The starting design is an 89-residue minibinder that lays two helices against its target, a thiosulfate:glutathione sulfurtransferase-like protein from Neopterygii. All structures and outcomes here are computed rather than measured, and real binding may differ.

Target sequence: MASTVPLDISYADLKALLEKNQGVFLVDVRSKEEVDRGRIPGSINIPLDTVEAALKMDPADFTHKYGISKPPLDAPHLVFHCQMGRRGAVARDKARQLGYVSAQNYPGAYSEWAAKTKK

Starting binder sequence: SREERKELREALREAKRELRAIIREYNRFNTINAEIYIAALKRAKREGTPEAKRAARRMRRYMKRGERYYDRRIQKALKKVERAKRALQ

The binder's first helix makes most of the contacts, running from the target's Leu48 and Asp49, past its Arg87 and Gln83, to the target helix bearing Tyr110, Ser111, Ala114 and Ala115. The second helix covers the target's Met84 and Arg86, and farther along forms salt bridges with its Lys94 and Glu52.

Trial 1, Ala34Tyr, scores far below the starting design. The binder's Ala34, on the first helix, rests against Gln83 in a target loop. With tyrosine there, the binder has no reliable placement on the target, which suggests that a space suited to a methyl group cannot take an aromatic ring.

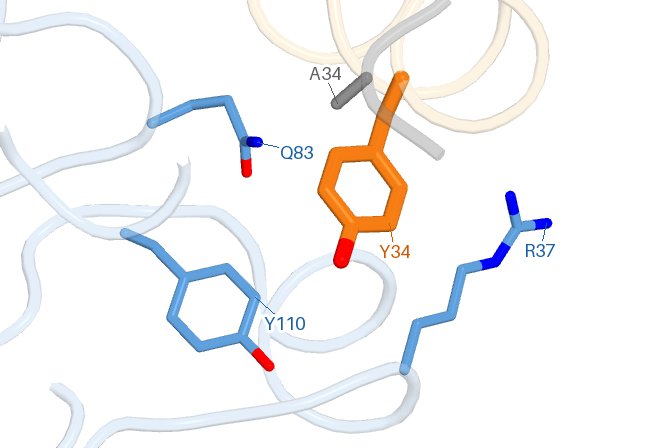
Ala34Tyr, with the old side chain in gray, the new one in orange and the target's Arg37, Gln83 and Tyr110 in blue. Here and below, any dashes link polar atoms that lie close in one sampled model; a bond that most other predictions lack is treated as absent in the text.

Trial 2 is Ile38Phe, and it is predicted to bind much worse. The binder's Ile38 fits against the target's Tyr110, Ser111 and Ala114. Phenylalanine is also hydrophobic, yet the pose becomes uncertain, so this patch probably depends on side-chain shape as well as oiliness.

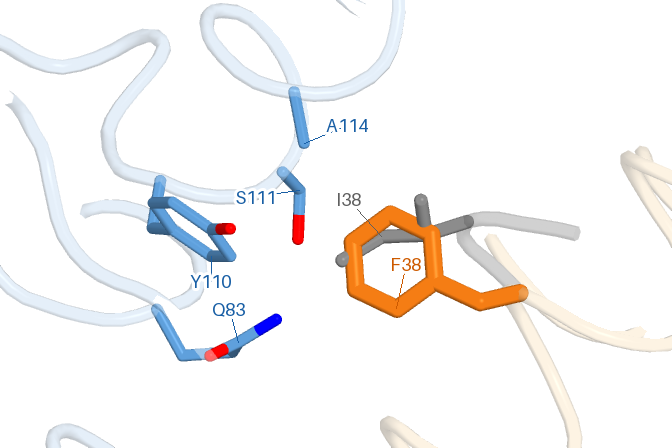
Ile38Phe beside the target's Gln83, Tyr110, Ser111 and Ala114.

In trial 3, Asn30Arg/Ala34Tyr/Leu78His, the modelled interface deteriorates sharply. The binder's Asn30 and Ala34 both lie on the target's Gln83, while Leu78 only grazes the target's Val90. The variant has no dependable pose. Ala34Tyr does comparable damage alone, so little can be learned about the other two mutations.

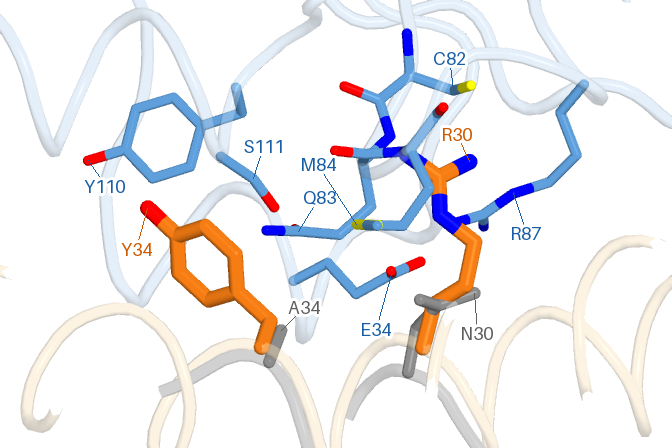
Asn30Arg and Ala34Tyr, laid onto the earlier design's pose, near the target's Glu34, Gln83, Arg87 and Tyr110.

Trial 4, Thr31Glu, scores above the starting design and becomes the best design so far. The threonine, on the first helix, hardly reaches the target's Ser31, Glu33, Glu34 and Arg37. The longer glutamate hydrogen-bonds to that serine and lies against Glu34. It also brings negative charge close to both target glutamates, and the binder's Glu35 loses its salt bridge to the target's Arg37. The added reach and hydrogen bond appear to outweigh those costs.

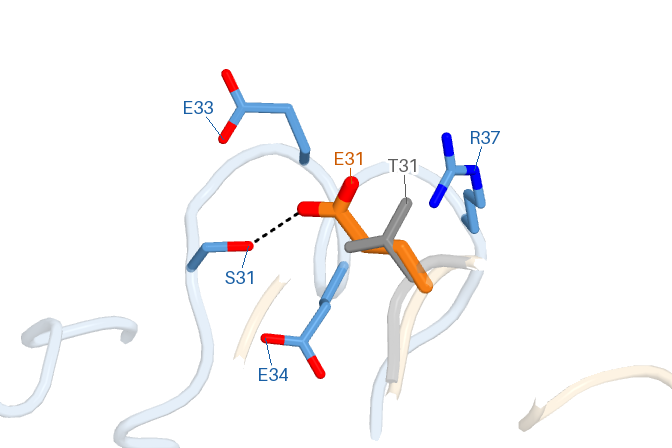
Thr31Glu among the target's Ser31, Glu33, Glu34 and Arg37.

Trial 5 combines Tyr37Ala/Leu41Tyr/Glu67Met and scores far below the best design so far. Beforehand, the binder's Tyr37 covers the target's Met84 and Ser111, and Leu41 meets the target's Ala115. The binder's Glu67 lies on the target's Met84 and Arg86, hydrogen-bonding to the arginine's backbone. The mutations remove one ring, add another and take away a carboxylate, and the resulting loss of a clear pose cannot be assigned to any one of them.

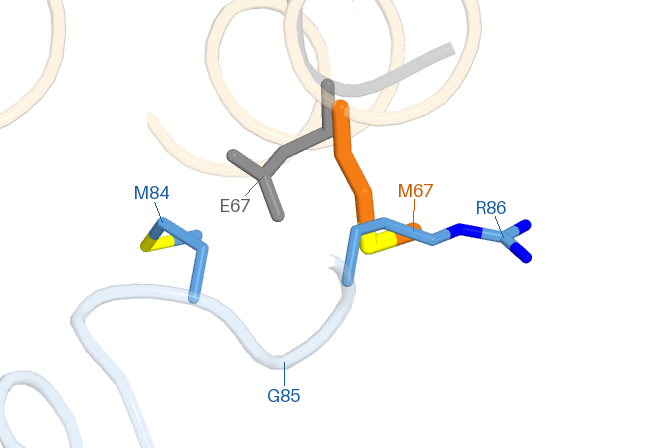
Glu67Met, laid onto the earlier design's pose, with the target's Met84, Gly85 and Arg86.

With Ala34Thr/Glu35Lys/Leu41Phe, trial 6 is predicted to bind far worse. The original residues touch the target's Gln83, Arg37 (lightly) and Ala115, respectively, and the variant cannot be placed with confidence. Crowding at binder position 34, a lysine facing an arginine and extra bulk at position 41 are all plausible causes.

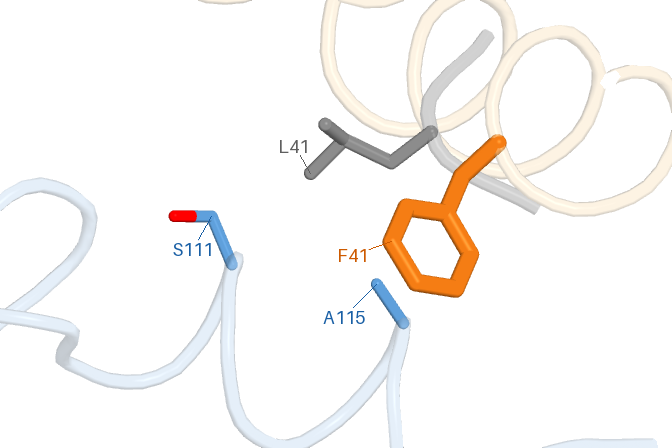
Leu41Phe next to the target's Ser111 and Ala115.

Trial 7 makes Asn27Tyr, and the modelled interface deteriorates greatly. The binder's Asn27 sits against the target's Ser31 and hydrogen-bonds to its Arg87. Tyrosine leaves the docking unresolved, probably because a large ring can neither fit where the small amide does nor reproduce its hydrogen bond.

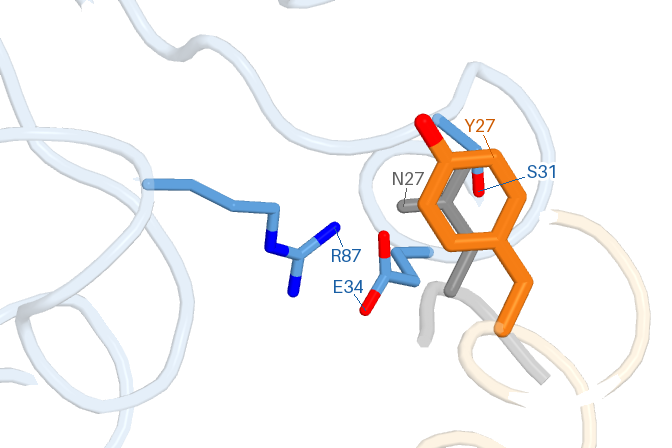
Asn27Tyr with the target's Ser31, Glu34 and Arg87.

Trial 8, Asp71Glu, scores far below the best design so far. Asp71, on the binder's second helix, forms a salt bridge with the target's Arg86. Glutamate keeps the charge and adds just one methylene, yet no trustworthy pose emerges. The contacts do not explain so large an effect.

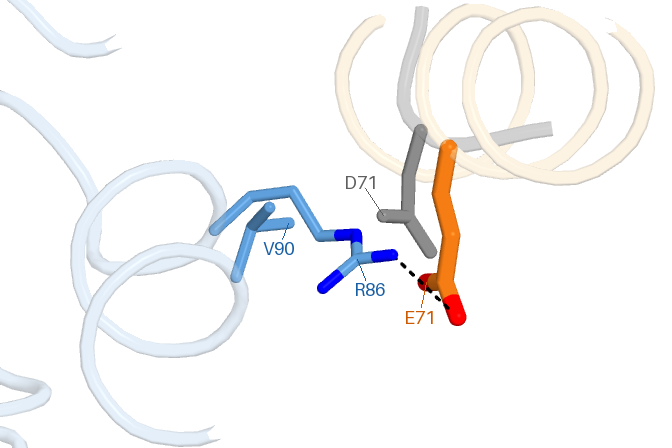
Asp71Glu near the target's Arg86 and Val90.

In trial 9, Tyr26Trp, the modelled interface improves greatly, and the mutation is carried forward with Thr31Glu. Tyrosine at this first-helix position lies against the target's Arg87, whereas tryptophan spans both Arg86 and Arg87. Arginine offers an aliphatic stem and a flat charged head, both good partners for a broad indole ring, which likely accounts for the gain. Elsewhere, the binder's Glu67 gains a hydrogen bond to the backbone of the target's Gly85, and the binder's Ile74 settles on the target's Val90. The contact between binder Arg20 and target Asp49 is lost.

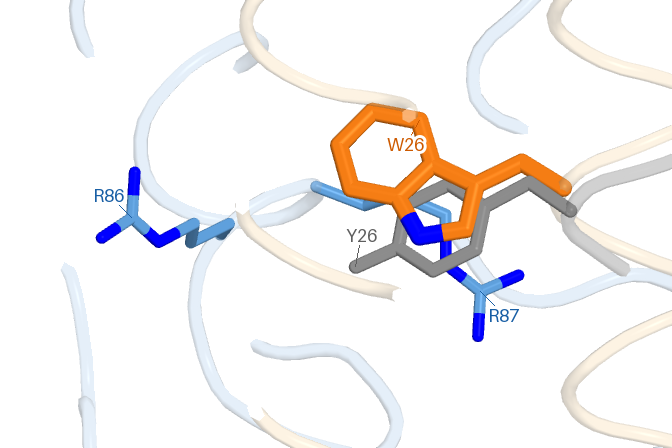
Tyr26Trp beside the target's Arg86 and Arg87.

Trial 10, Arg68Tyr, is predicted to bind much worse than this new best design. Both the old and new side chains, on the second helix, only brush the target's Arg86, so the local contact explains little. The losses lie elsewhere and may reflect a shift of that helix: the binder's Glu67 no longer bonds to the target's Gly85, and the binder's Lys85 parts from both its salt-bridge partner Glu52 and the like-charged Lys56 on the target.

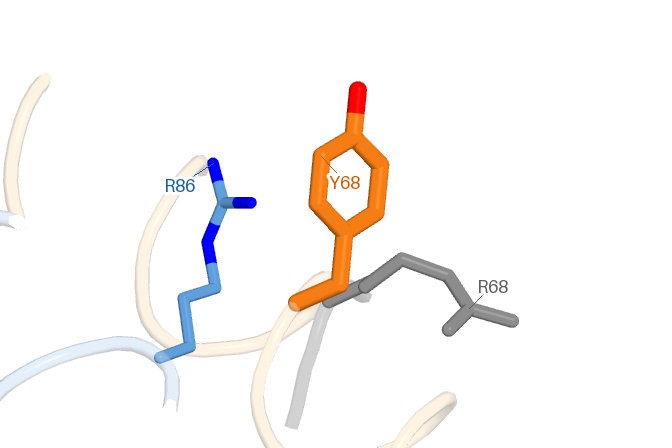
Arg68Tyr and the target's Arg86, with the old binder laid onto the new pose.

Trial 11 is Tyr37Trp, which scores far below the best design so far. The binder's tyrosine lies firmly on the target's Met84 and Ser111, but tryptophan, despite its size, scarcely meets them. The binder's Glu67 also loses its hydrogen bonds to the target backbone at Gly85 and Arg86. The larger ring seems to seat poorly and disturb the neighbouring contacts.

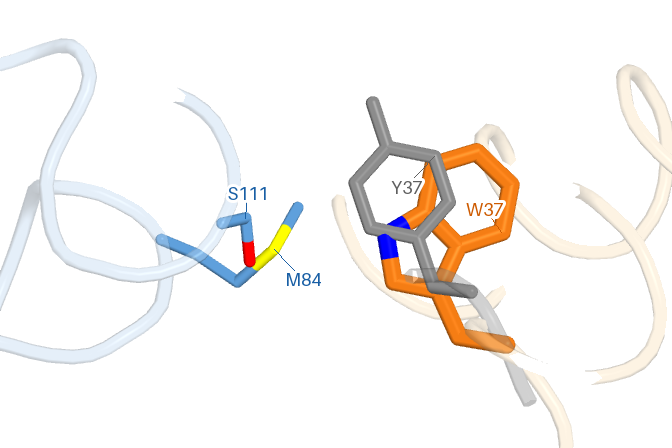
Tyr37Trp with the target's Met84 and Ser111.

In trial 12, Phe29Leu/Asn30Asp/Glu67Asp, the modelled interface deteriorates severely. The binder's Phe29 has no lasting target contact, Asn30 lies on the target's Gln83 and Arg87, and Glu67 reaches the target backbone at Gly85 and Arg86. The variant finds no settled position. An aspartate at 67 may be too short to reach that backbone, though this trial does not isolate it.

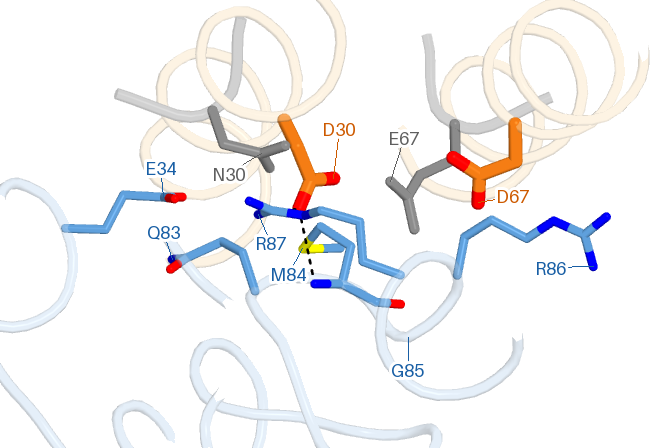
Asn30Asp and Glu67Asp with the target's Glu34, Gln83, Met84, Gly85, Arg86 and Arg87.

Trial 13, Ala34Gly, is predicted to bind better and is kept. Removing the methyl group reduces the contact with the target's Gln83 to a light touch, and glycine usually destabilizes a helix, so the contacts alone do not explain the gain. Taken with the tyrosine result, it suggests that the binder passes very close to the target here and benefits from clearance.

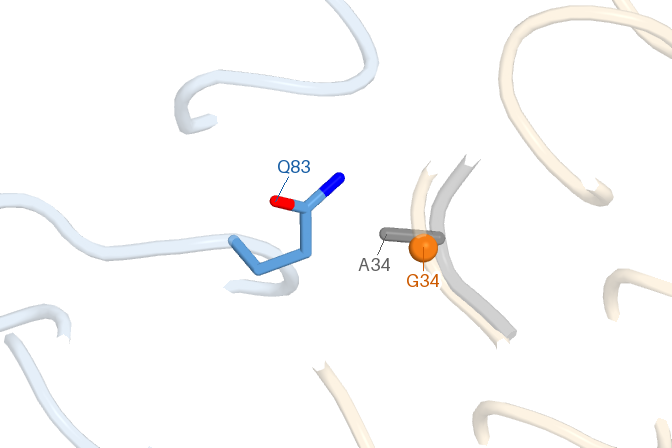
Ala34Gly opposite the target's Gln83.

Trial 14, Lys42Leu/Ile74Val/Lys85Glu, scores above the best design so far, and all three mutations are carried forward. The binder's Lys42 only skims the target's Ala114, Ala115 and Lys119, while leucine rests on its Ala115 and Lys118. Valine at 74 keeps the contact with the target's Val90. Glutamate at 85 ends the like-charge pairing with the target's Lys56 and Lys94, but turns the salt bridge with its Glu52 into a meeting of two acids. The binder's Glu67 also loses its hydrogen bond to the target's Arg86 backbone. A nonpolar residue at 42, replacing a positive one near target lysines, could supply the gain, but the effects are not separated.

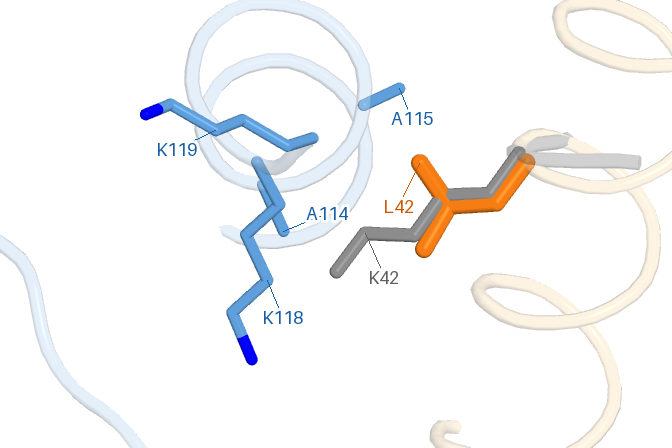
Lys42Leu alongside the target's Ala114, Ala115, Lys118 and Lys119.

Trial 15 repeats Asp71Glu on this updated design and scores about level with it, so aspartate stays. Either acid lies against the target's Arg86 and forms the salt bridge, although in the variant the binder's Arg68 comes close to that same positive charge. The contrast with trial 8 shows that a mutation's predicted effect can depend on the rest of the design.

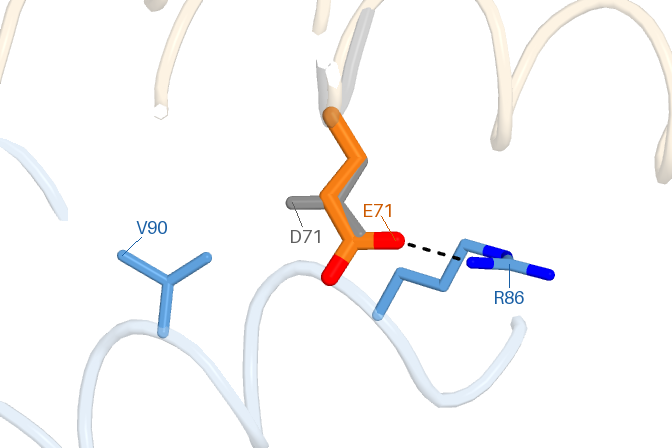
Asp71Glu with the target's Arg86 and Val90.

Trial 16, Glu67Phe, is predicted to bind far worse. At this stage the binder's Glu67 lies on the target's Met84 and Arg86 without its earlier backbone hydrogen bonds, yet replacing it still leaves the pose in doubt. A flexible acid presumably suits this spot, next to an arginine and backbone amides, better than a rigid nonpolar ring.

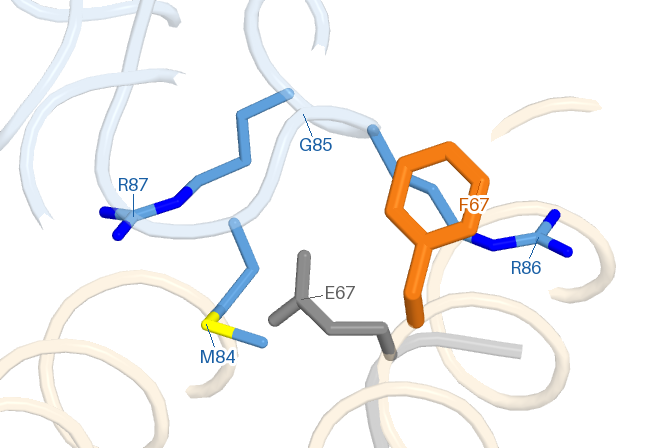
Glu67Phe, laid onto the earlier design's pose, by the target's Met84, Gly85, Arg86 and Arg87.

With Asp71Trp in trial 17, the modelled interface deteriorates sharply. Tryptophan still lies against the target's Arg86 but cannot form the salt bridge, and the return of the hydrogen bond from binder Glu67 to that arginine's backbone does not compensate. Negative charge appears to matter more than contact area at this position.

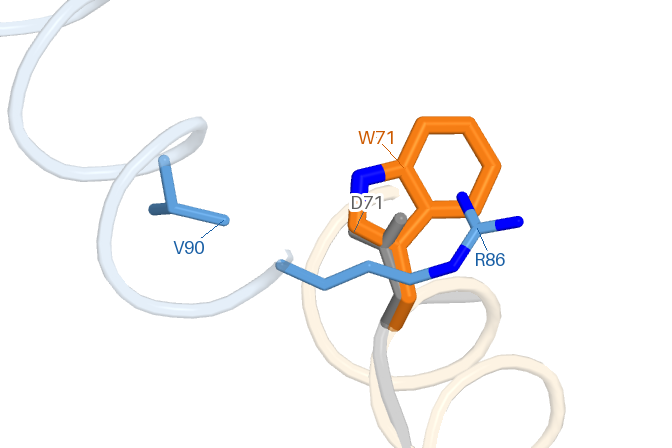
Asp71Trp near the target's Arg86 and Val90.

Trial 18, Asn30Asp/Glu31Leu/Glu85Thr, leaves predicted binding about unchanged and is not adopted. The binder's Asp30 gains a salt bridge to the target's Arg87 but sits near its acidic Glu34. Leucine at 31 gives up hydrogen bonds to the target's Ser31 and Arg37, but sheds the like-charge pairing and lies against its Glu33, Glu34 and Arg37. Threonine at 85 has no lasting contact, and the binder's Glu35 regains its salt bridge to the target's Arg37. Gains and losses seem to cancel. Since Asn30Asp is tolerated here, suspicion for trial 12 leans toward Glu67Asp, though the backgrounds differ.

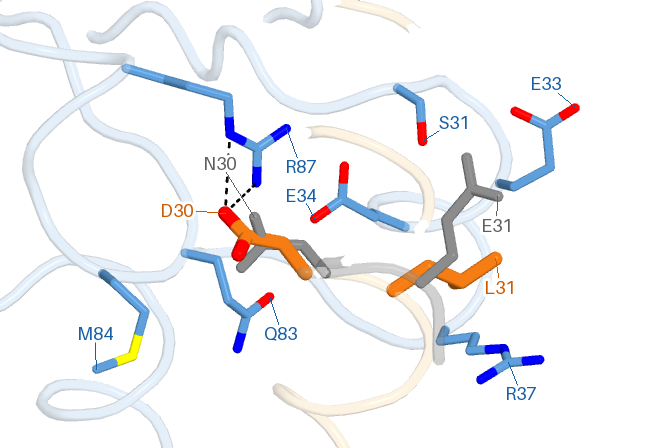
Glu31Leu and Asn30Asp among the target's Ser31, Glu33, Glu34, Arg37, Gln83 and Arg87.

The best design overall is that of trial 14. It carries Tyr26Trp/Thr31Glu/Ala34Gly/Lys42Leu/Ile74Val/Lys85Glu, scores far above the starting design and has a confidently modelled interface.

Final binder sequence: SREERKELREALREAKRELRAIIREWNRFNEINGEIYIAALLRAKREGTPEAKRAARRMRRYMKRGERYYDRRVQKALKKVERAERALQ

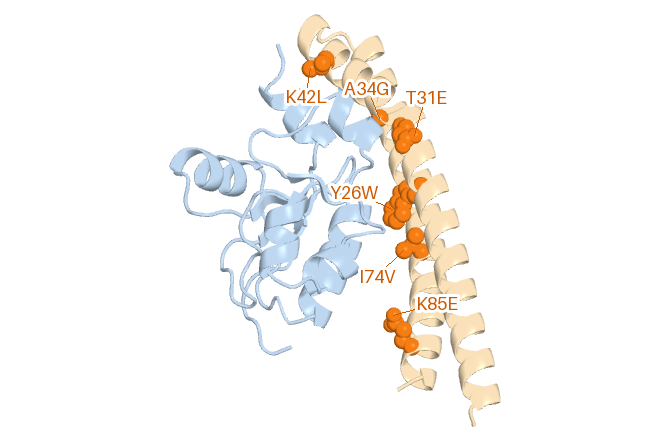
The whole final complex, with the target in pale blue, the binder in pale orange and the side chains that differ from the start as orange spheres.

The predictions favor a binder built around the target's stretch from Gln83 to Arg87. On the binder, that means tryptophan at 26 to cover the target's Arg86, Arg87 and Val90, asparagine at 27 to hydrogen-bond to Arg87, and two acids beside Arg86: glutamate at 67 and, most dependably, aspartate at 71. Binder position 34 does best with glycine. Position 31 favors glutamate over threonine for reaching the target's Ser31, although leucine is tolerated in one combination. Toward the target helix from Tyr110 to Ala115, the favored binder residues are tyrosine at 37, isoleucine at 38 and leucines at 41 and 42, the leucines being supported only by combined mutations.

The predictions disfavor new or larger aromatic rings at binder positions 27, 34, 37, 38 and 68, and the exchange of either acid at 67 or 71 for a nonpolar ring. Of the positions tried, only 26 rewards extra aromatic bulk. The salt bridge from binder position 85, at the edge of the interface, appears dispensable.